Substitutions in a nanobody modelled against 3-hexulose-6-phosphate isomerase

The target was a 3-hexulose-6-phosphate isomerase from Euryarchaeota, possibly a single domain of the protein. The site comprised helices and neighbouring loops, where charged side chains lay among hydrophobic ones. Structures and effects on binding were all predicted, by scoring computer-generated interfaces, and none was measured.

Target sequence: MNVKSSVRNIISEISSVMEEIDENTVEEVISEILKANKIFIVGAGRSGLVGKAFAMRLMQIGFKVYVVGETITPSMEEGDLLIAISNSGETKSVCLASQIAMTIKGNLIGITSNKNSRLAKKSTKSIIIDAKHRTDPTRFVQKGFHNEVPSFAPLGTLFEVSTFLFFEGLIGSLMERTNRKEEDLKKMHSVLE

Starting nanobody sequence: QVQLQESGGGLVAAGGSLRLSCAASGNLNIVLLFGWYRQAPGKERELVASISHLGITDYADSVKGRFTISRDNAKNTVYLAMASLKPEDTAVYYCAALVILGSSRSSSRAKEEAYWGQGTQVTVSS

Structure prediction before any mutation:
């Protein structure tokens, strides 16, 4: 498979994955980010790199953001938010950080492809990036043996790229909501009138 | 719904100080922007200061260096510290807030609405 064909397959799969994300859950995630005192981000390998990119964008907006495992990371406290990224939702370091967050009564947002994972079940809110459905043998059995899903796109690539794009969408909404100015107040109906 | 309650107004001599506060309560999720406005008799309401969710401030030129806006996100409360007050600062001061309401429907997009307080009188005597 050449580079252009691989890119076309990835773009097509991302479009399908994005359409399945629940908009109400996205709005709740945005609200949790806006309410958080400090935001902590955790992920391993490529999920960790995607998480770092998101953290940089959040810091540029003005959020207090920390990547778990960096040299200087303050202690997480009640009212803080952990955003945990794991394709499987079973990554040991990610699940440990998530358990600690729940123990101290912080909030937990899980980003995973597996709604039945430990991460998803522990999370206050979960975003399911269902990137594995095309290569999961169990899903083929439940849908019957249809040959309409022959893609062999790298499983890890699809999850991380989809998550990266999802985070860029979140950044767009967060920038809009945190950049409110006087004209936004004037556009609303005045109670005094 | 959401209520804004101002306090801290009153009579003060020129050169004096006052601190206004405004607490937001009710069915709200978060306050995206607080603003303090004022209206003197016979004049248009004008922005005095605003502060965003992340603490970005803006001030009217007439109050820069004398007034300081701040907020406590945990208490949904905004403050206006007014120093070196002048007779020209005499007005009714109104708190305003742009909020995301608490959701009553899981399927609804978060709703943003503006609310205004009833106002508090500040009078600066010469």
């Amino acid at each position: 498979m050449n580079v252009k064909s691989s890119v076309r397959n990835i773009i097509s799969e991302i479009s399908s994955v994005m359409e399945e994300i629940d908009e109400n859950t996205v709005e709740e995630v945005i609200s949790e980010i806006l309410k958080a005192n400090k935001i902590f981000i955790v992920g391993a390998g490529r999920s960790g790199l995607v998480g770092k990119a998101f953290a940089m964008r959040l810091m540029q907006i003005g959020f207090k953001v920390y990547v778990v495992g960096e040299t200087i990371t303050p202690s997480m406290e009640e009212g803080d938010l952990l955003i945990a990224i794991s394709n499987s939702g079973e990554t040991k370091s990610v699940c440990l950080a998530s358990q600690i967050a729940m123990t101290i009564k912080g909030n937990l947002i899980g980003i995973t492809s597996n709604k039945n994972s430990r991460l998803a079940k522990k999370s206050t809110k979960s975003i399911i990036i269902d990137a594995k459905h095309r290569t999961d043998p169990t899903r083929f059995v439940q849908k019957g043996f249809h040959n309409e899903v022959p893609s062999f796109a790298p499983l890890g690539t699809l999850f991380e790229v989809s998550t990266f794009l999802f985070f860029e969408g979140l950044i767009g909404s967060l920038m809009e909501r945190t950049n409110r100015k006087e004209e936004d107040l004037k556009k609303m109906h005045s109670v005094l009138e | 719904q959401v209520q804004l309650q101002e306090s801290g107004g009153g009579l003060v001599a020129a050169g004096g100080s006052l601190r206004l506060s405004c607490a937001a309560s009710g069915n709200l999720n978060i306050v995206l922007l607080f603003g303090w406005y004022r209206q003197a008799p016979g004049k248009e309401r004008e922005l005095v200061a605003s502060i965003s969710h992340l603490g970005i401030t803006d001030y009217a030129d007439s109050v820069k260096g004398r007034f300081t806006i701040s907020r406590d996100n945990a208490k949904n409360t905004v403050y206006l510290a007014m120093a070196s007050l002048k007779p020209e600062d005499t007005a009714v001061y109104y708190c305003a807030a742009l909020v995301i309401l608490g959701s009553s429907r899981s399927s609804s997009r978060a709703k943003e609405e503006a609310y205004w307080g009833q106002g508090t009188q500040v009078t600066v005597s010469s």

Residues were numbered sequentially along each chain, without an antibody numbering scheme. Substitutions were made in the binder, and each design was compared with the template, the best design up to that point.

The first design combined L33V in CDR1 with L54H in CDR2 and was far inferior by the score. In the template, Leu33 lay against target Arg180, Lys181 and Leu185, while Leu54 rested on target Ile61, Gly62, Phe63 and Thr178. The variant could not be placed reliably. A shorter valine and a more polar histidine may each have weakened nonpolar packing.

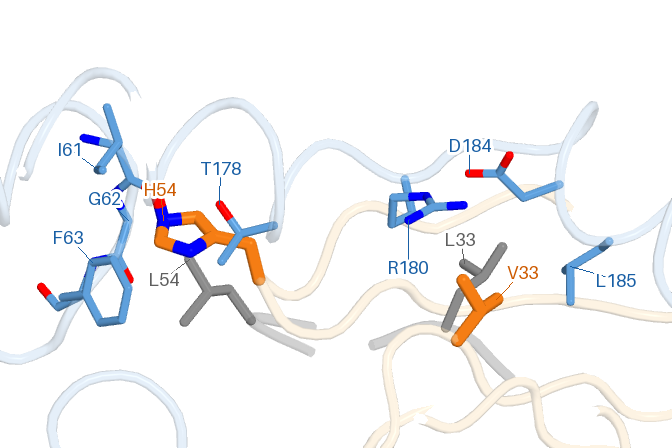
L33V and L54H near target Phe63, Arg180 and Leu185, with old side chains in gray, new ones in orange and target residues in blue. Throughout, dashed lines are the polar contacts of just the one model drawn; the text goes by what most predictions agree on, which may be fewer bonds.

With L33F and S52F, predicted affinity fell sharply. Ser52 in CDR2 had only grazed target Thr178, and no dependable binding geometry emerged with the phenylalanines. Their rings may have been too bulky there or in the space Leu33 had filled.

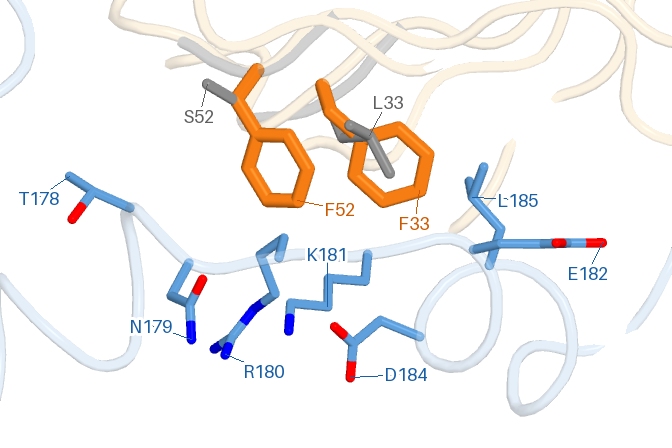
L33F and S52F, overlaid on the template pose, near target Thr178, Arg180 and Leu185.

The pair I30V and I100E was predicted to improve binding. In CDR3, Ile100 had made marginal contact with target Leu34 and Arg177, whereas Glu100 formed a salt bridge with Arg177. In CDR1, Ile30 had leaned on target Leu34 and Lys35, but Val30 only brushed Leu34. The new charge pair plausibly outweighed the lost packing, although neither substitution was tested alone. This design became the template.

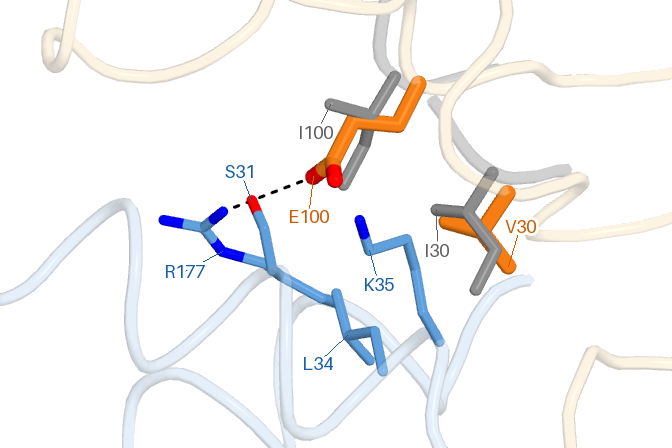
I30V and I100E near target Leu34, Lys35 and Arg177.

Introducing R109E and A114S into CDR3 was predicted to destabilize the complex severely. Binder Arg109 had lain along target Glu27 and Arg177 and formed a salt bridge with Glu176, despite the nearby positive charges of Arg177 and Arg180. Ala114 had contacted target Met188. The variant's pose was uncertain, but glutamate could have been repelled by the two acidic residues, and serine may have suited methionine less well.

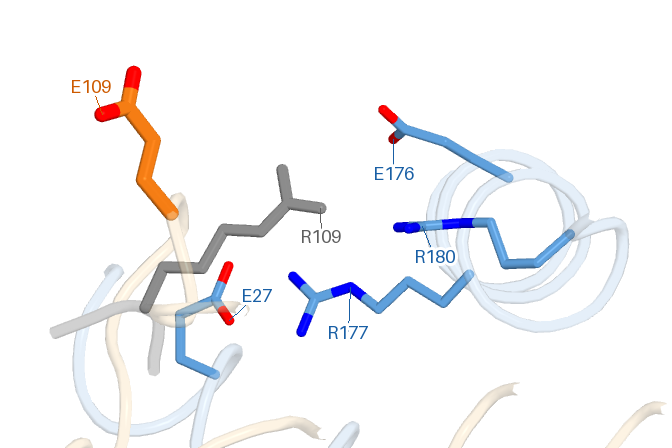
R109E, overlaid on the template pose, near target Glu27, Glu176 and Arg177.

A design carrying E112D and A114V in CDR3 underperformed badly in silico and yielded no trustworthy pose. Glu112 had formed a salt bridge with target Arg180. Aspartate kept the charge but may have lacked the reach, while branched valine may have crowded target Met188.

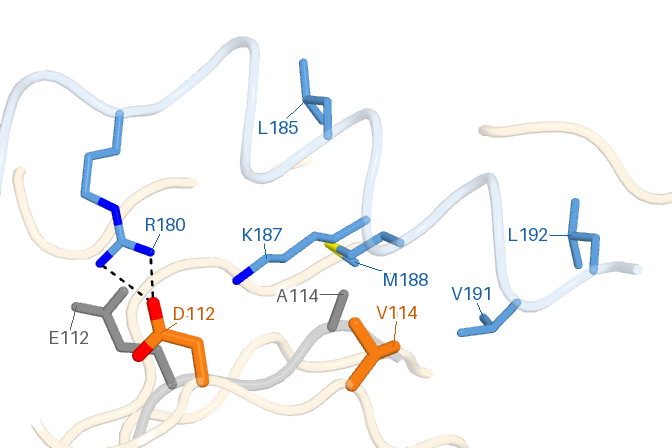
E112D and A114V near target Arg180 and Met188.

The CDR1 substitutions N29D and L32W were predicted to impair binding greatly. Asn29 had touched target Lys35, and Leu32 had rested against target Arg180. Aspartate might have been expected to suit a neighbouring lysine, yet the model found no convincing placement. The bulk of tryptophan was one possible cause.

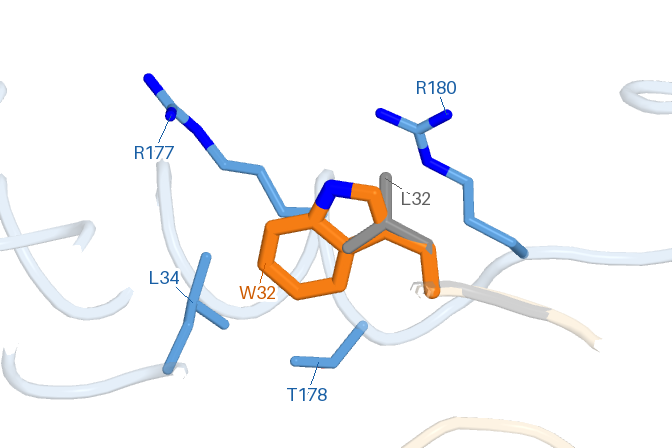
L32W, overlaid on the template pose, near target Arg177 and Arg180.

When the reversion E100I was combined with R109S, predicted affinity fell. Ile100 merely skimmed target Ser31, Leu34 and Arg177, and Ser109 scarcely reached target Asn24 and Glu27. The salt bridges to Arr177 and Glu176 were both gone, which probably mattered more than relief of the repulsion around Arg109.

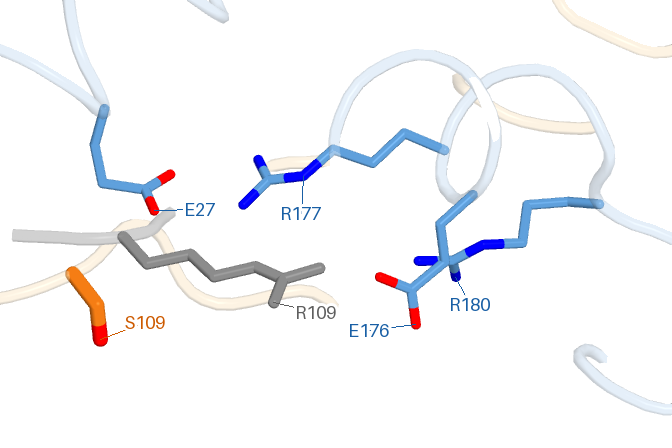
R109S near target Glu27, Glu176 and Arg177.

N29S together with R109Q gave a design that was much inferior by the score. Its position on the target was unresolved. Neutral glutamine could not reproduce the salt bridge from Arg109 to target Glu176, and serine may have been too short to meet target Lys35 as Asn29 had.

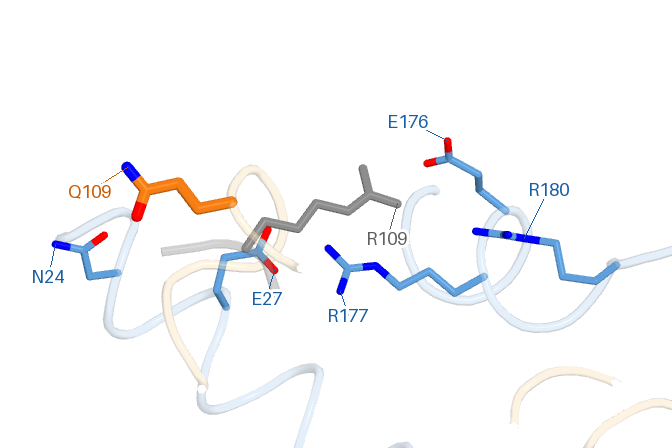
R109Q, overlaid on the template pose, near target Glu27, Glu176 and Arg177.

L33V and A114S were next paired, and the design underperformed by a wide margin in silico. Again no pose was credible. Shortening Leu33 beside target Leu185 and adding a hydroxyl beside target Met188 may have eroded the same hydrophobic patch.

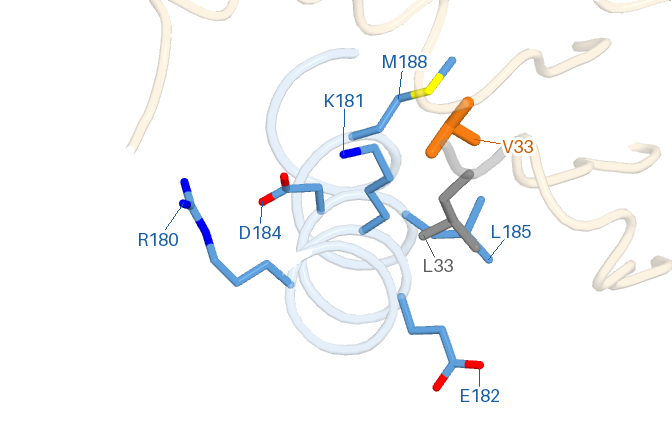
L33V near target Arg180, Lys181 and Leu185.

For V30R and L98R, the prediction was a large loss of affinity. Val30 had been peripheral, but Leu98 in CDR3 had nestled against target Arg180 and Met188. The variant could not be docked with confidence. Both arginines would have brought positive charge toward basic target residues, Lys35 in one case and Arg180 in the other.

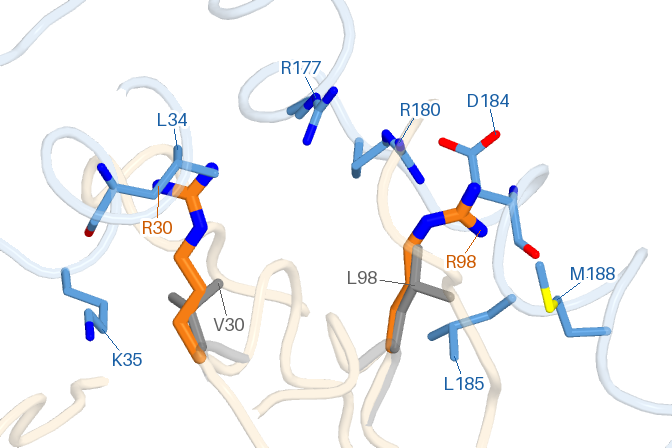
V30R and L98R, overlaid on the template pose, near target Lys35, Arg180 and Met188.

The design with H53L and Y115W outperformed the template in silico. In CDR2, His53 had contacted target Leu34 and hydrogen-bonded to its backbone, and Leu53 kept only the packing. Neither residue at CDR3 position 115 engaged the target consistently, and framework Trp116 lost its contact with target Leu192. Leucine may have been a better hydrophobic partner for Leu34, but the contacts did not clearly explain the gain. Both substitutions were carried forward.

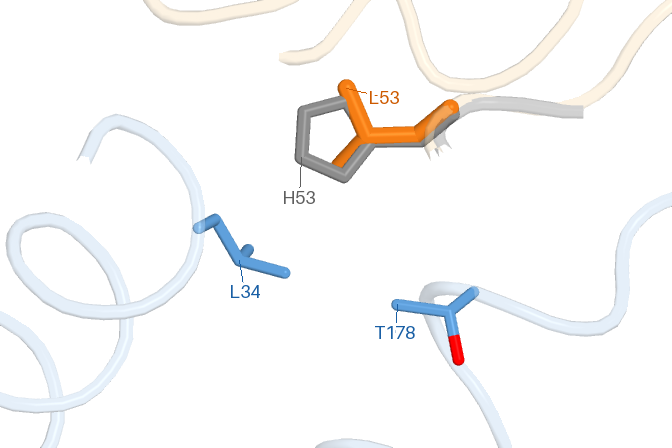
H53L near target Leu34 and Thr178.

Adding S104D and A110P to CDR3 was predicted to stabilize the complex. Ala110 had been at the edge of contact with target Glu27, whereas Pro110 sat against it. Position 104 had no persistent target contact before or after. Proline may have added packing and stiffened the loop, though its contribution was not separated from that of aspartate. This design became the template.

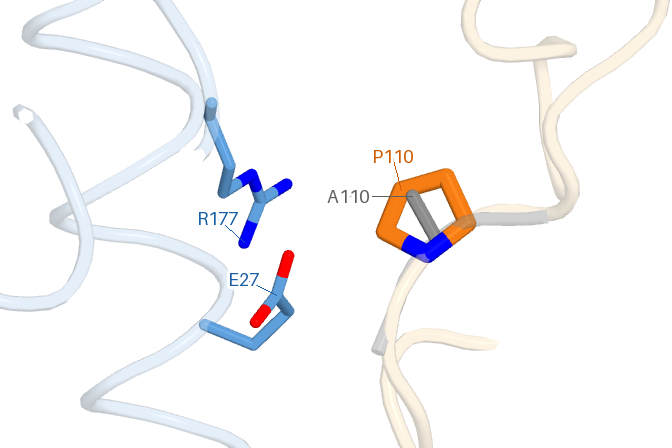
A110P near target Glu27 and Arg177.

Predicted affinity dropped steeply with L98W and S107T, both in CDR3. Leu98 had fitted among target Arg180, Leu185 and Met188, while Ser107 had only brushed target Asn24. No reliable pose was obtained, perhaps because tryptophan was too large for the leucine's place.

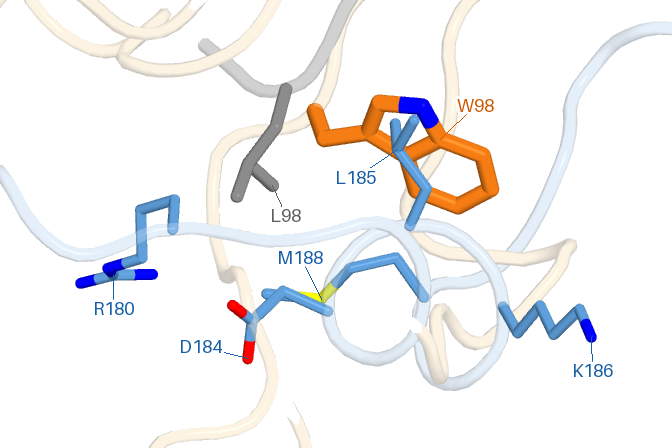
L98W, overlaid on the template pose, near target Arg180, Leu185 and Met188.

The combination of L54Q and R109K was predicted to impair binding markedly. Gln54 hydrogen-bonded to the backbone of target Ile61 and still met Gly62 and Thr178, but no longer Phe63. Lys109 retained the charge of arginine yet held no steady contact. The binder shifted, so that Leu32 and Leu98 left target Arg180 and framework Leu47 left target Glu182. Leu33 gained contact with target Met188, and binder Asp72 and Asn73 hydrogen-bonded to target Asn37, apparently without compensating.

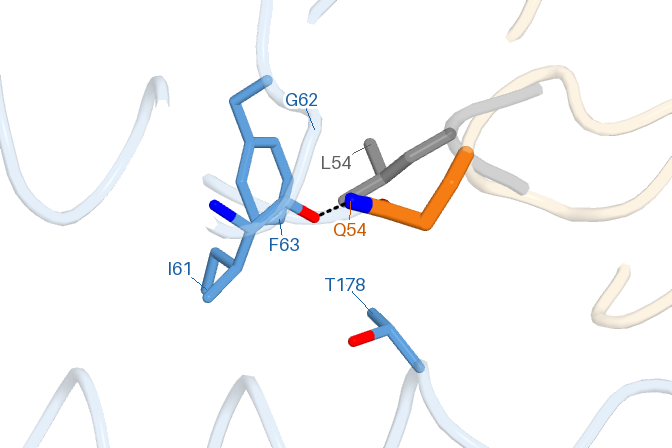
L54Q near target Ile61, Gly62, Phe63 and Thr178.

With L32I and L54F, the design was far inferior by the score. Ile32 still lay against target Arg180, and Phe54 met the same four target residues as Leu54. Val30 gained packing with target Leu34, while Asn29 lost a hydrogen bond to target Ser31. These small differences did not account for so large a decline.

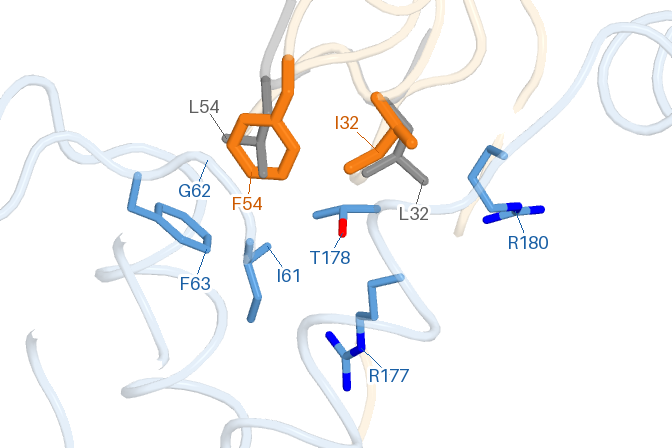
L32I and L54F near target Ile61, Phe63, Thr178 and Arg180.

The adjacent CDR3 substitutions S108Y and R109I were predicted to destabilize the complex substantially. Ser108 had grazed target Glu27, and Tyr108 instead reached target Glu23. Ile109 made no lasting contact, so the packing of Arg109 and its salt bridge to target Glu176 were lost. The new aromatic contact was apparently a poor exchange.

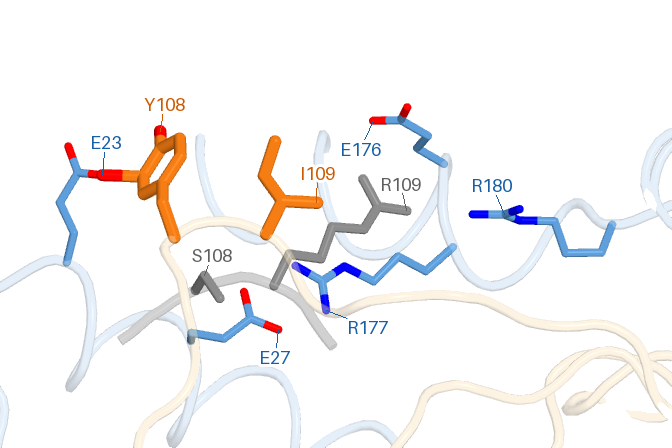
S108Y and R109I near target Glu23, Glu27 and Glu176.

A design with L53I and L98Q underperformed in silico. Ile53 kept contact with target Leu34 and added Thr178. Gln98, however, only skirted target Arg180 and Asp184, giving up the packing of Leu98 against Leu185 and Met188. Elsewhere, Val30 gained contacts with target Leu34 and Lys35 and Asp72 hydrogen-bonded to target Asn37, while Leu33 lost target Lys181. Reduced hydrophobic contact at position 98 was the likeliest explanation.

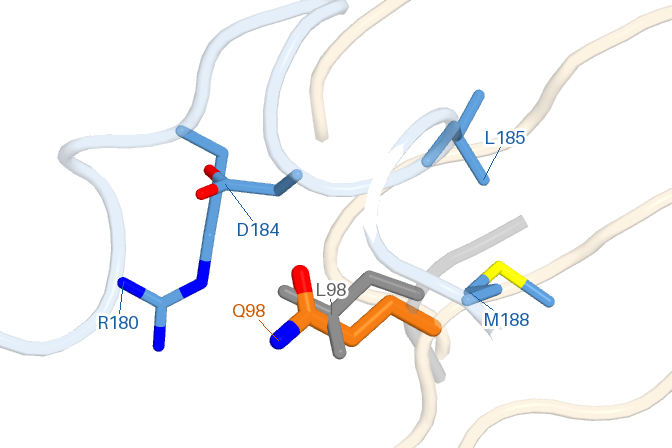
L98Q near target Arg180, Asp184, Leu185 and Met188.

The best design overall carried I30V, H53L, I100E, S104D, A110P and Y115W. It was far superior to the starting nanobody by the score, and its interface was predicted with moderate confidence.

Final sequence: QVQLQESGGGLVAAGGSLRLSCAASGNLNVVLLFGWYRQAPGKERELVASISLLGITDYADSVKGRFTISRDNAKNTVYLAMASLKPEDTAVYYCAALVELGSDRSSSRPKEEAWWGQGTQVTVSS

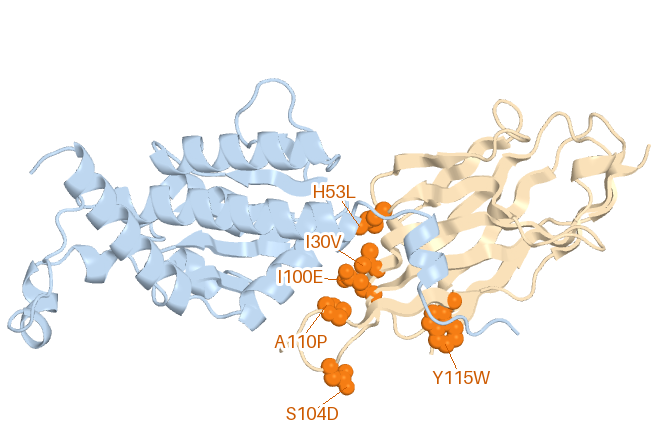
The final complex, with the target in pale blue, the binder in pale orange and side chains that differ from the start as orange spheres.

Because substitutions came in pairs, preferences at single positions remained inferences. The predictions favored medium-sized aliphatic side chains at the centre of the interface: binder Leu32, Leu33 and Leu98 around target Arg180, Leu185 and Met188, Leu53 against target Leu34, and Leu54 at target Ile61 to Phe63. Small Ala114 suited target Met188, and Pro110 suited target Glu27. Binder Asn29 hydrogen-bonded to target Ser31, while framework Tyr37, Arg45, Leu47, Tyr94 and Trp116 covered target Glu182, Leu185, Ser190 and Leu192.

Around this core, the predictions favored long charged side chains, with binder Glu100 paired to target Arg177, Glu112 to Arg180 and Arg109 to Glu176. They disfavored designs that put aromatic, polar or branched replacements at Leu32, Leu33, Leu54 or Leu98, enlarged Ala114, shortened Glu112 or replaced Arg109, even with lysine.